# Fitting a minibinder to the surface of Imm6

One isoleucine stood out in this site on Imm6, a bacterial immunity protein. It sat on a surface rich in acidic residues, and the starting design, an 80-residue helical minibinder, gathered side chains from each of its helices around it.

Target sequence: MDITKLEQKNKCIFAIKLAEKASSYLQESNVKGLINEAIEVSWKWVHTEENVGEVLYNFLDNEENGFTLFQEMEEDEKKISAWDCIIDAVAYVSRAAYENEGIKYLPEPIEIVDDNIFTHMVQSLTLCDSMECEYIEKVYKKCLEEVK

Starting binder sequence: MSLEELLRQLREELEEIIAEFVEEFIDDPENRWFIFRAYRNELASVFRSFRRQFPDPEDRNAVLSVHQEYIRILKSLRAR

The predicted pose of the binder on its target:
Amino acid sequence: MDITKLEQKNKCIFAIKLAEKASSYLQESNVKGLINEAIEVSWKWVHTEENVGEVLYNFLDNEENGFTLFQEMEEDEKKISAWDCIIDAVAYVSRAAYENEGIKYLPEPIEIVDDNIFTHMVQSLTLCDSMECEYIEKVYKKCLEEVK
Amino acid sequence: MSLEELLRQLREELEEIIAEFVEEFIDDPENRWFIFRAYRNELASVFRSFRRQFPDPEDRNAVLSVHQEYIRILKSLRAR
Repeated sequence: MDITKLEQKNKCIFAIKLAEKASSYLQESNVKGLINEAIEVSWKWVHTEENVGEVLYNFLDNEENGFTLFQEMEEDEKKISAWDCIIDAVAYVSRAAYENEGIKYLPEPIEIVDDNIFTHMVQSLTLCDSMECEYIEKVYKKCLEEVK
Repeated sequence: MSLEELLRQLREELEEIIAEFVEEFIDDPENRWFIFRAYRNELASVFRSFRRQFPDPEDRNAVLSVHQEYIRILKSLRAR
């Protein structure tokens, strides 16, 4: 899989679809509503390019109810990996939104986000279930075809 | 063991992880997100281990407070 073949918007679409799949491993979480909301805001950015960079980041790194805190409280390795995938995807879209807004001073974790995040994102989803590698390839090919 | 002594031990373990992070993060600029996530997850693993030792919610909040302090330190070290 070569992420550089996707246009920026399709990289974001690819990330969001992986997060949606990862969220199925957190189906019984009492915070599923927050996951769904972050995914909805991510799609909203894809469709409207609204200034949601900070909103997306605050889903991740909120000391009261951020995704990173929920992951840190998690004991199940599959669910920890699902959180990794969701966190990566939301971080990527947050970075894309911030750049579109022209924001000069990014939150420190967002500052280091680049396309290499997809290596960690894909690995995290595959750690949930090795068969997800087939789903990942299918989604990638669909995103590649839509650009063309 | 007292809460104070356990928190001191927690800080010692987290300091070691931070020191390792600084070395690896500087040495590998092409994998910064992967390294950042890996070391944040290592801090989280230590946090879970120490939190299990405290049944009292107030003590667990103290462990969480120390953990969050070190998360903020980790985030601040990205630039060198």

All the structures and effects on binding described here were computational predictions, and none was measured.

The isoleucine was the target's I112, contacted by binder residues F25, R32, W33, F36 and R78. The binder's second helix supplied most of the interface. Its W33 lay among the target's A91, I112, V113, I117 and H120 and hydrogen-bonded to D88, while its R37, R40 and R52 formed salt bridges with target carboxylates. The third helix ran alongside, reaching the target's D61, E63, E72 and M73. Each mutant below carried a single replacement in the binder, made on the best design so far.

## 1. Q68->L

For the Q68->L mutant, the predicted strength of binding shrank sharply relative to the starting design. In the binder's third helix, Q68 had packed against the target's loop residue E63 and hydrogen-bonded to its backbone. Leucine has no polar group to make that bond, and here it found no stable contact at all. Losing this hold on the loop probably accounted for the drop, and the glutamine stayed.

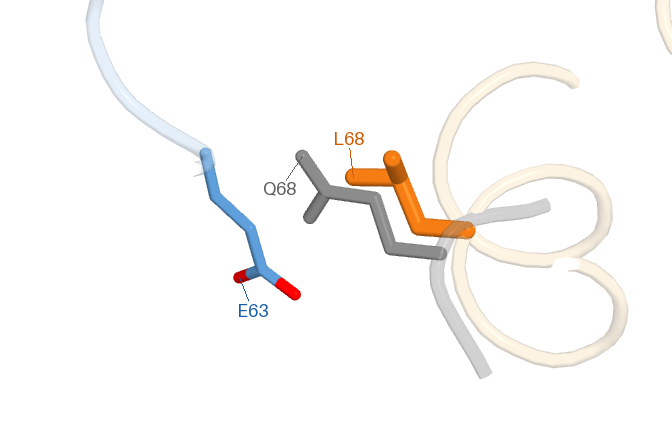
Binder replacement Q68->L near the target's E63, with the old side chain in gray, the new one in orange and target residues in blue. In every panel, a dashed line is a polar contact in that particular model; the description keeps to bonds found in a majority of the models.

## 2. F47->L

In the modelled complex, the F47->L mutant bound far less favorably than the starting design. F47, in the binder's second helix, had rested on the target's M73, whereas leucine only grazed it. Methionine packs well against aromatic rings, and the smaller, branched side chain apparently could not supply the same reach or surface. F47 was retained.

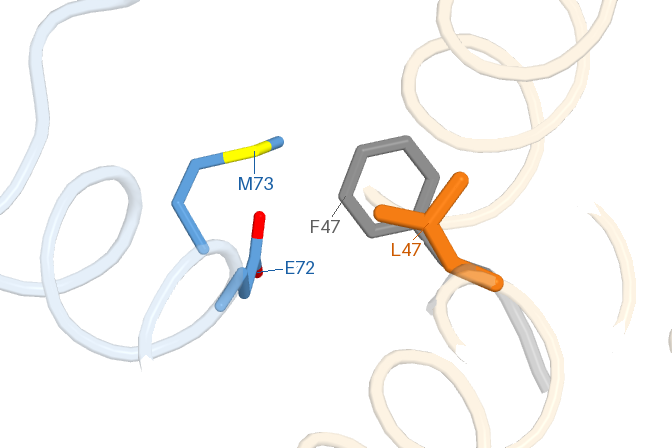
Binder replacement F47->L, shown with the target's E72 and M73.

## 3. A44->K

With A44->K included, the binder was predicted to fall well short of the starting design. A44, also in the second helix, had packed against the target's E72. A lysine beside a glutamate looks attractive on charge alone, but the mutant could not be placed on the target with confidence. My reading was that the helix lay too close to the target here to admit a long side chain, though no reliable structure showed this. Alanine stayed.

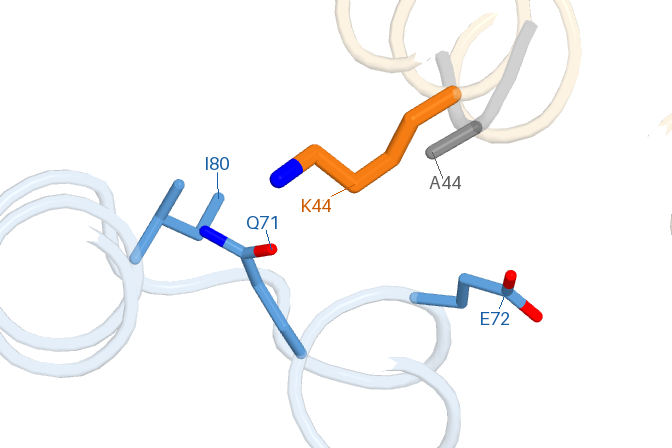
Binder replacement A44->K, shown with the target's Q71, E72 and I80.

## 4. F25->Y

Computed engagement of the target waned steeply with F25->Y, and the replacement was dropped. F25 reached from the binder's first helix to pack on the target's I112, and tyrosine kept only a marginal contact there. The sole chemical difference was a hydroxyl, which needs both room and a polar partner. It may have shifted the ring away from the isoleucine.

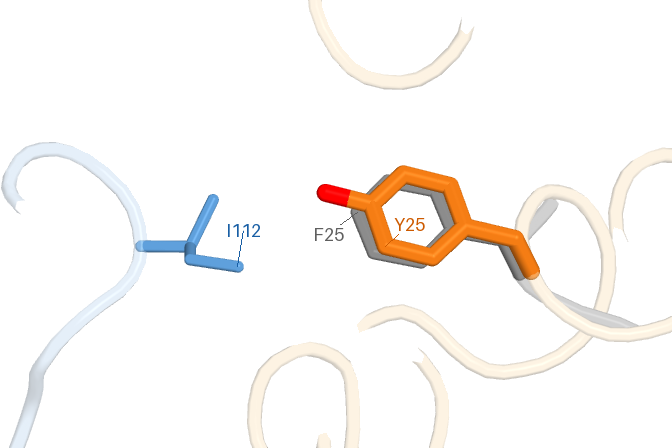
Binder replacement F25->Y beside the target's I112.

## 5. F25->L

With F25->L, predicted binding suffered badly. In place of the phenylalanine's contact with the target's I112, there was no trustworthy binding arrangement to inspect. Leucine is just as nonpolar, so hydrophobicity alone seemed insufficient. Taken with the tyrosine, this suggested that the position depended on the size and shape of an unsubstituted ring, and F25 remained.

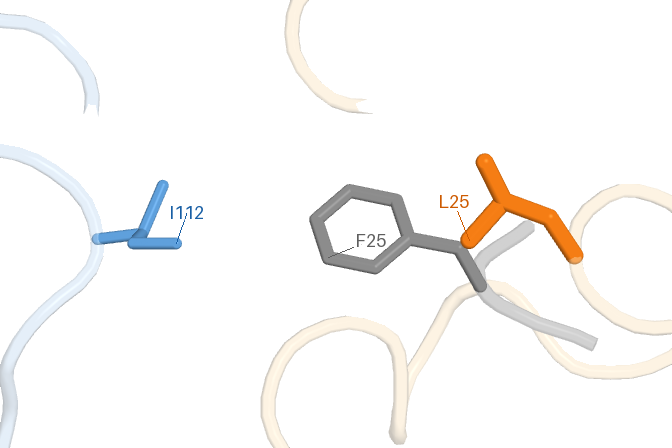
Binder replacement F25->L beside the target's I112.

## 6. R32->F

For the R32->F mutant, the expected strength of binding fell a long way. R32, near the start of the binder's second helix, had also packed on the target's I112. Phenylalanine might seem a natural partner for isoleucine, yet the prediction gave no dependable placement of the binder. A rigid, bulky ring may have been hard to fit into this crowded patch, where arginine could bend aside. The replacement was discarded.

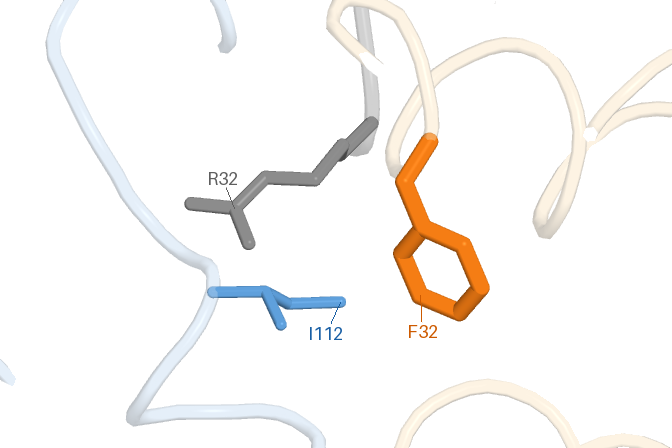
Binder replacement R32->F beside the target's I112.

## 7. Q68->T

In simulation, the Q68->T mutant bound much less favorably than the starting design. The glutamine's packing and backbone hydrogen bond with the target's E63 both disappeared, and threonine made no lasting contact of its own. Threonine can donate a hydrogen bond, but it was probably too short to reach the loop, and its branching is less suited to a helix. The starting design was still the best so far.

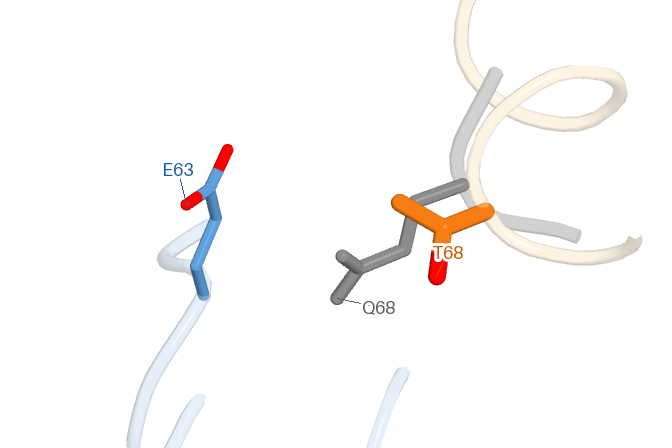
Binder replacement Q68->T near the target's E63.

## 8. N41->H

With N41->H in place, the binder was predicted to outbind the starting design. N41, in the second helix, had hydrogen-bonded to the target's D84. Histidine preserved that bond and also packed against the target's Q71, although elsewhere the binder's F34 lost contact with the target's Q123. The imidazole ring presumably helped by offering a flat packing surface while still donating a hydrogen bond to the carboxylate. This mutant became the best design so far, and H41 was carried forward.

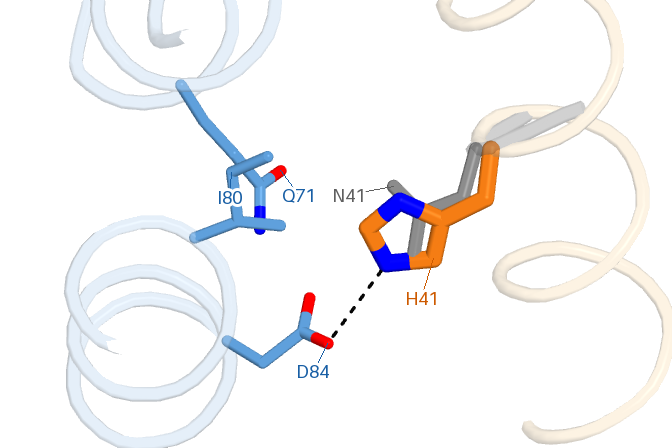
Binder replacement N41->H, shown with the target's Q71, I80 and D84.

## 9. R32->S

Predicted engagement of the target was essentially unchanged by R32->S. Serine touched the target's I112, as arginine had, so neither the positive charge nor the long chain appeared necessary. That fitted the idea that phenylalanine had been too bulky, although the two were tried on different backgrounds. With no gain to show, serine was not adopted.

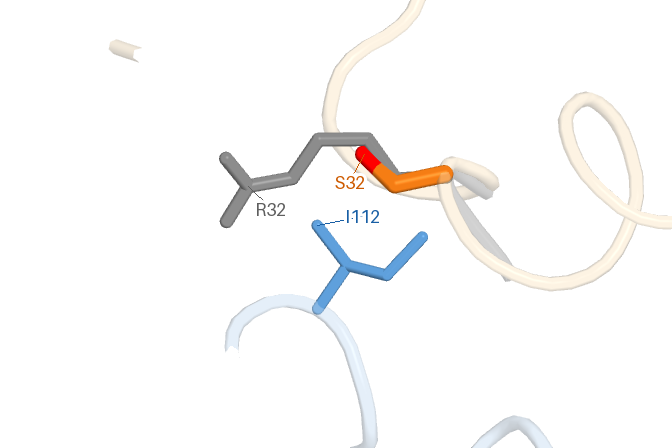
Binder replacement R32->S beside the target's I112.

## 10. R37->Y

On replacing R37->Y, computed binding suffered severely. From the second helix, R37 had formed a salt bridge with the target's D84, hydrogen-bonded to Q71 and packed on I87 and H120. The tyrosine mutant yielded no credible complex. Arginine combines a long chain for packing with a charged tip that donates several hydrogen bonds, and a neutral, rigid ring probably could not cover those roles together. R37 was kept.

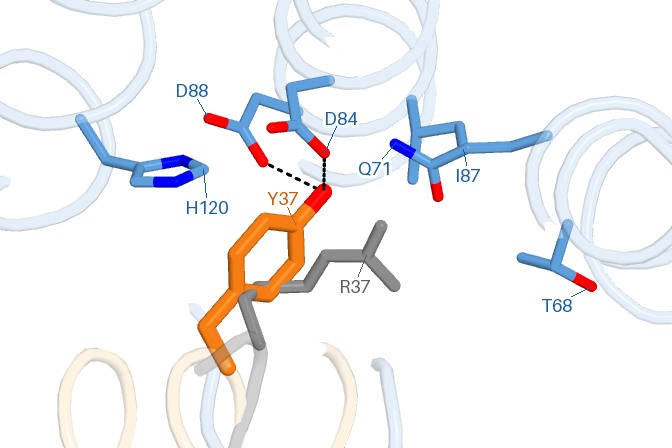
Binder replacement R37->Y, shown with the target's T68, Q71, D84, I87, D88 and H120.

## 11. R78->I

For the R78->I mutant, the predicted strength of binding grew. R78 lay near the end of the binder's third helix. In the best design so far it packed only on the target's E108, without a salt bridge, and no longer touched I112 as it had at the start. Isoleucine packed on both, and the binder's W33 gained a contact with the target's P109. A compact nonpolar side chain seemed to complete the cluster around I112 better than a flexible, charged one. The design carrying N41->H + R78->I became the best so far.

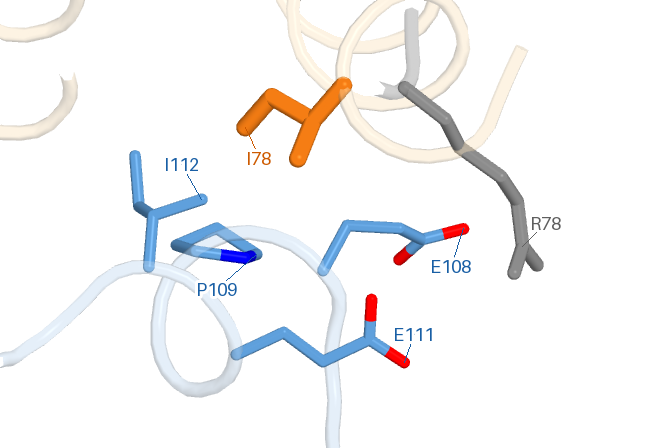
Binder replacement R78->I, shown with the target's E108, P109, E111 and I112.

## 12. Q68->K

In the modelled complex, the Q68->K mutant bound about as favorably as the best design so far. Lysine, long and able to donate hydrogen bonds, reproduced both the glutamine's packing on the target's E63 and its bond to that residue's backbone. The added charge produced no salt bridge, and elsewhere the binder's R51 lost contact with the target's M73. Lysine was not carried forward.

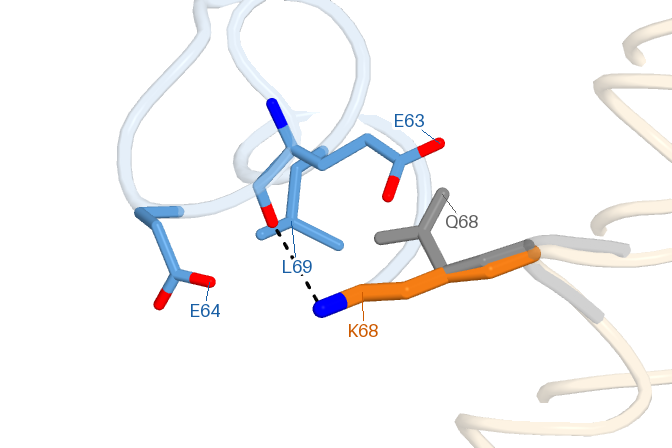
Binder replacement Q68->K, shown with the target's E63, E64 and L69.

## 13. Q68->L

With Q68->L now added to N41->H + R78->I, the binder was expected to track the best design so far closely. The backbone hydrogen bond was again absent, but this time leucine stayed packed on the target's E63. The same replacement had been very costly in the starting design. Perhaps the improved interface held the third helix in place well enough to make the bond dispensable, though the comparison could not say which earlier replacement mattered. Glutamine stayed.

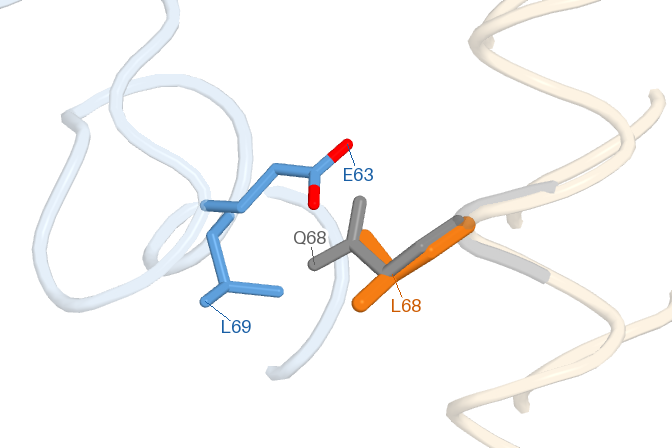
Binder replacement Q68->L, shown with the target's E63 and L69.

## 14. Q68->Y

Modelled engagement of the target held steady with Q68->Y. Tyrosine gave up the hydrogen bond to the target's E63 backbone, kept the packing on that residue and extended to the target's L69. The extra contact brought no net benefit, and the replacement was set aside. Across the mutants at this position, those that stayed against E63 were tolerated, while those that lost it fared poorly.

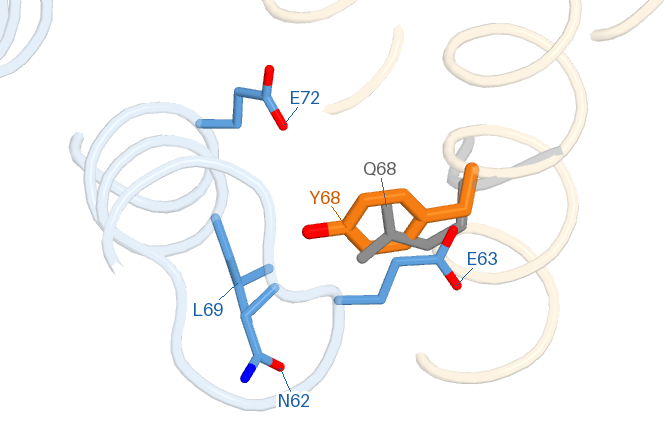
Binder replacement Q68->Y, shown with the target's N62, E63, L69 and E72.

## 15. E30->N

Under E30->N, predicted binding was about the same as before. E30 sat in the loop between the binder's first two helices and hydrogen-bonded to the target's N116 through its own backbone. Asparagine made the same bond, which probably explained why shortening the side chain and removing its charge mattered so little. E30 was left in place.

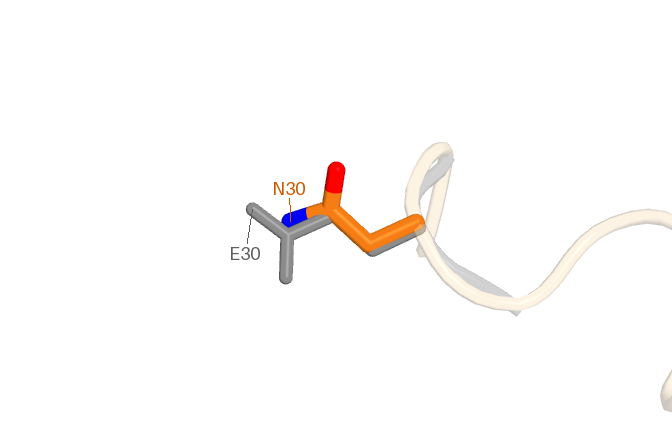
Binder replacement E30->N, with no target residue near enough to be drawn.

## 16. K75->V

For the K75->V mutant, the computed strength of binding persisted at roughly the same level. K75, in the third helix, had formed a salt bridge with the target's D61 and packed on D61 and P109. Valine lost D61, kept P109 and picked up E108, while the binder's H41 lost its packing on the target's Q71. The new packing may have offset these losses, or the salt bridge may have been worth little. Valine was not adopted.

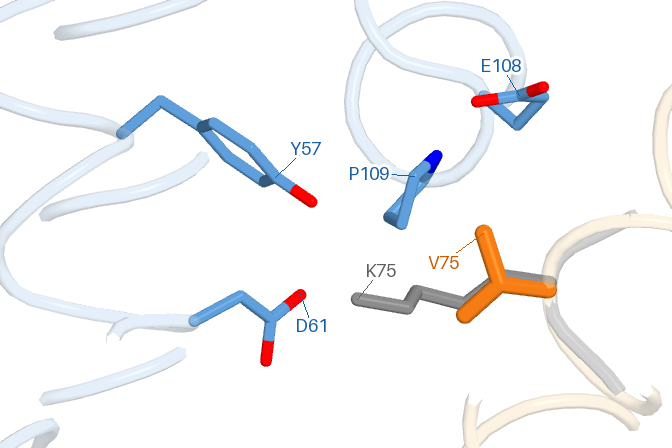
Binder replacement K75->V, shown with the target's Y57, D61, E108 and P109.

## What the predictions favored on Imm6

The best design overall carried N41->H + R78->I. Its interface was modelled with confidence, and it was predicted to bind far better than the starting design.

Final binder sequence: MSLEELLRQLREELEEIIAEFVEEFIDDPENRWFIFRAYRHELASVFRSFRRQFPDPEDRNAVLSVHQEYIRILKSLIAR

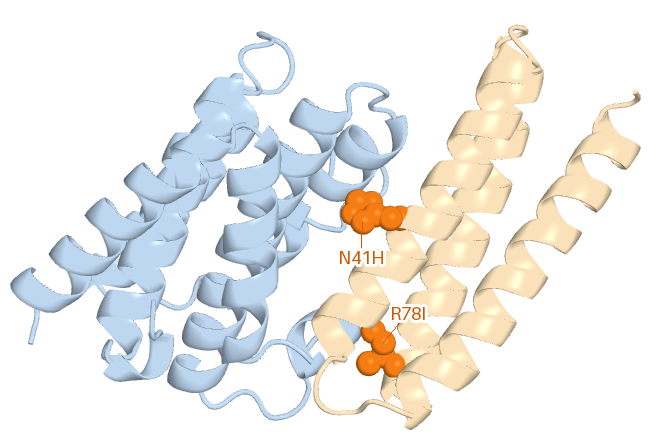
The whole final complex, with the target in pale blue, the binder in pale orange and the side chains that differ from the start as orange spheres.

Around the target's I112, the predictions favored closely fitted nonpolar packing: phenylalanine at binder position 25 and isoleucine at 78. At the target's D84 and Q71, they favored arginine at binder position 37 and histidine at 41, both combining hydrogen bonding with packing. They also preferred a small residue at binder position 44, against the target's E72, and phenylalanine at 47, over M73. The binder's W33, R40 and R48 were prominent in the modelled interface but were never replaced, so their importance went untested.

Binder positions 30 and 75 accepted the alternatives tried, and 32 accepted serine. Position 68 seemed to need a side chain that stayed against the target's E63, and in the improved design glutamine, lysine, leucine and tyrosine all served.

The replacements to avoid, on these predictions, were leucine at 25 or 47, tyrosine at 25 or 37, phenylalanine at 32, lysine at 44 and, at least in the starting design, threonine or leucine at 68. Acidic as the surface was, neither added lysine improved predicted binding. What the models rewarded was additional packing that left the existing hydrogen bonds and salt bridges intact.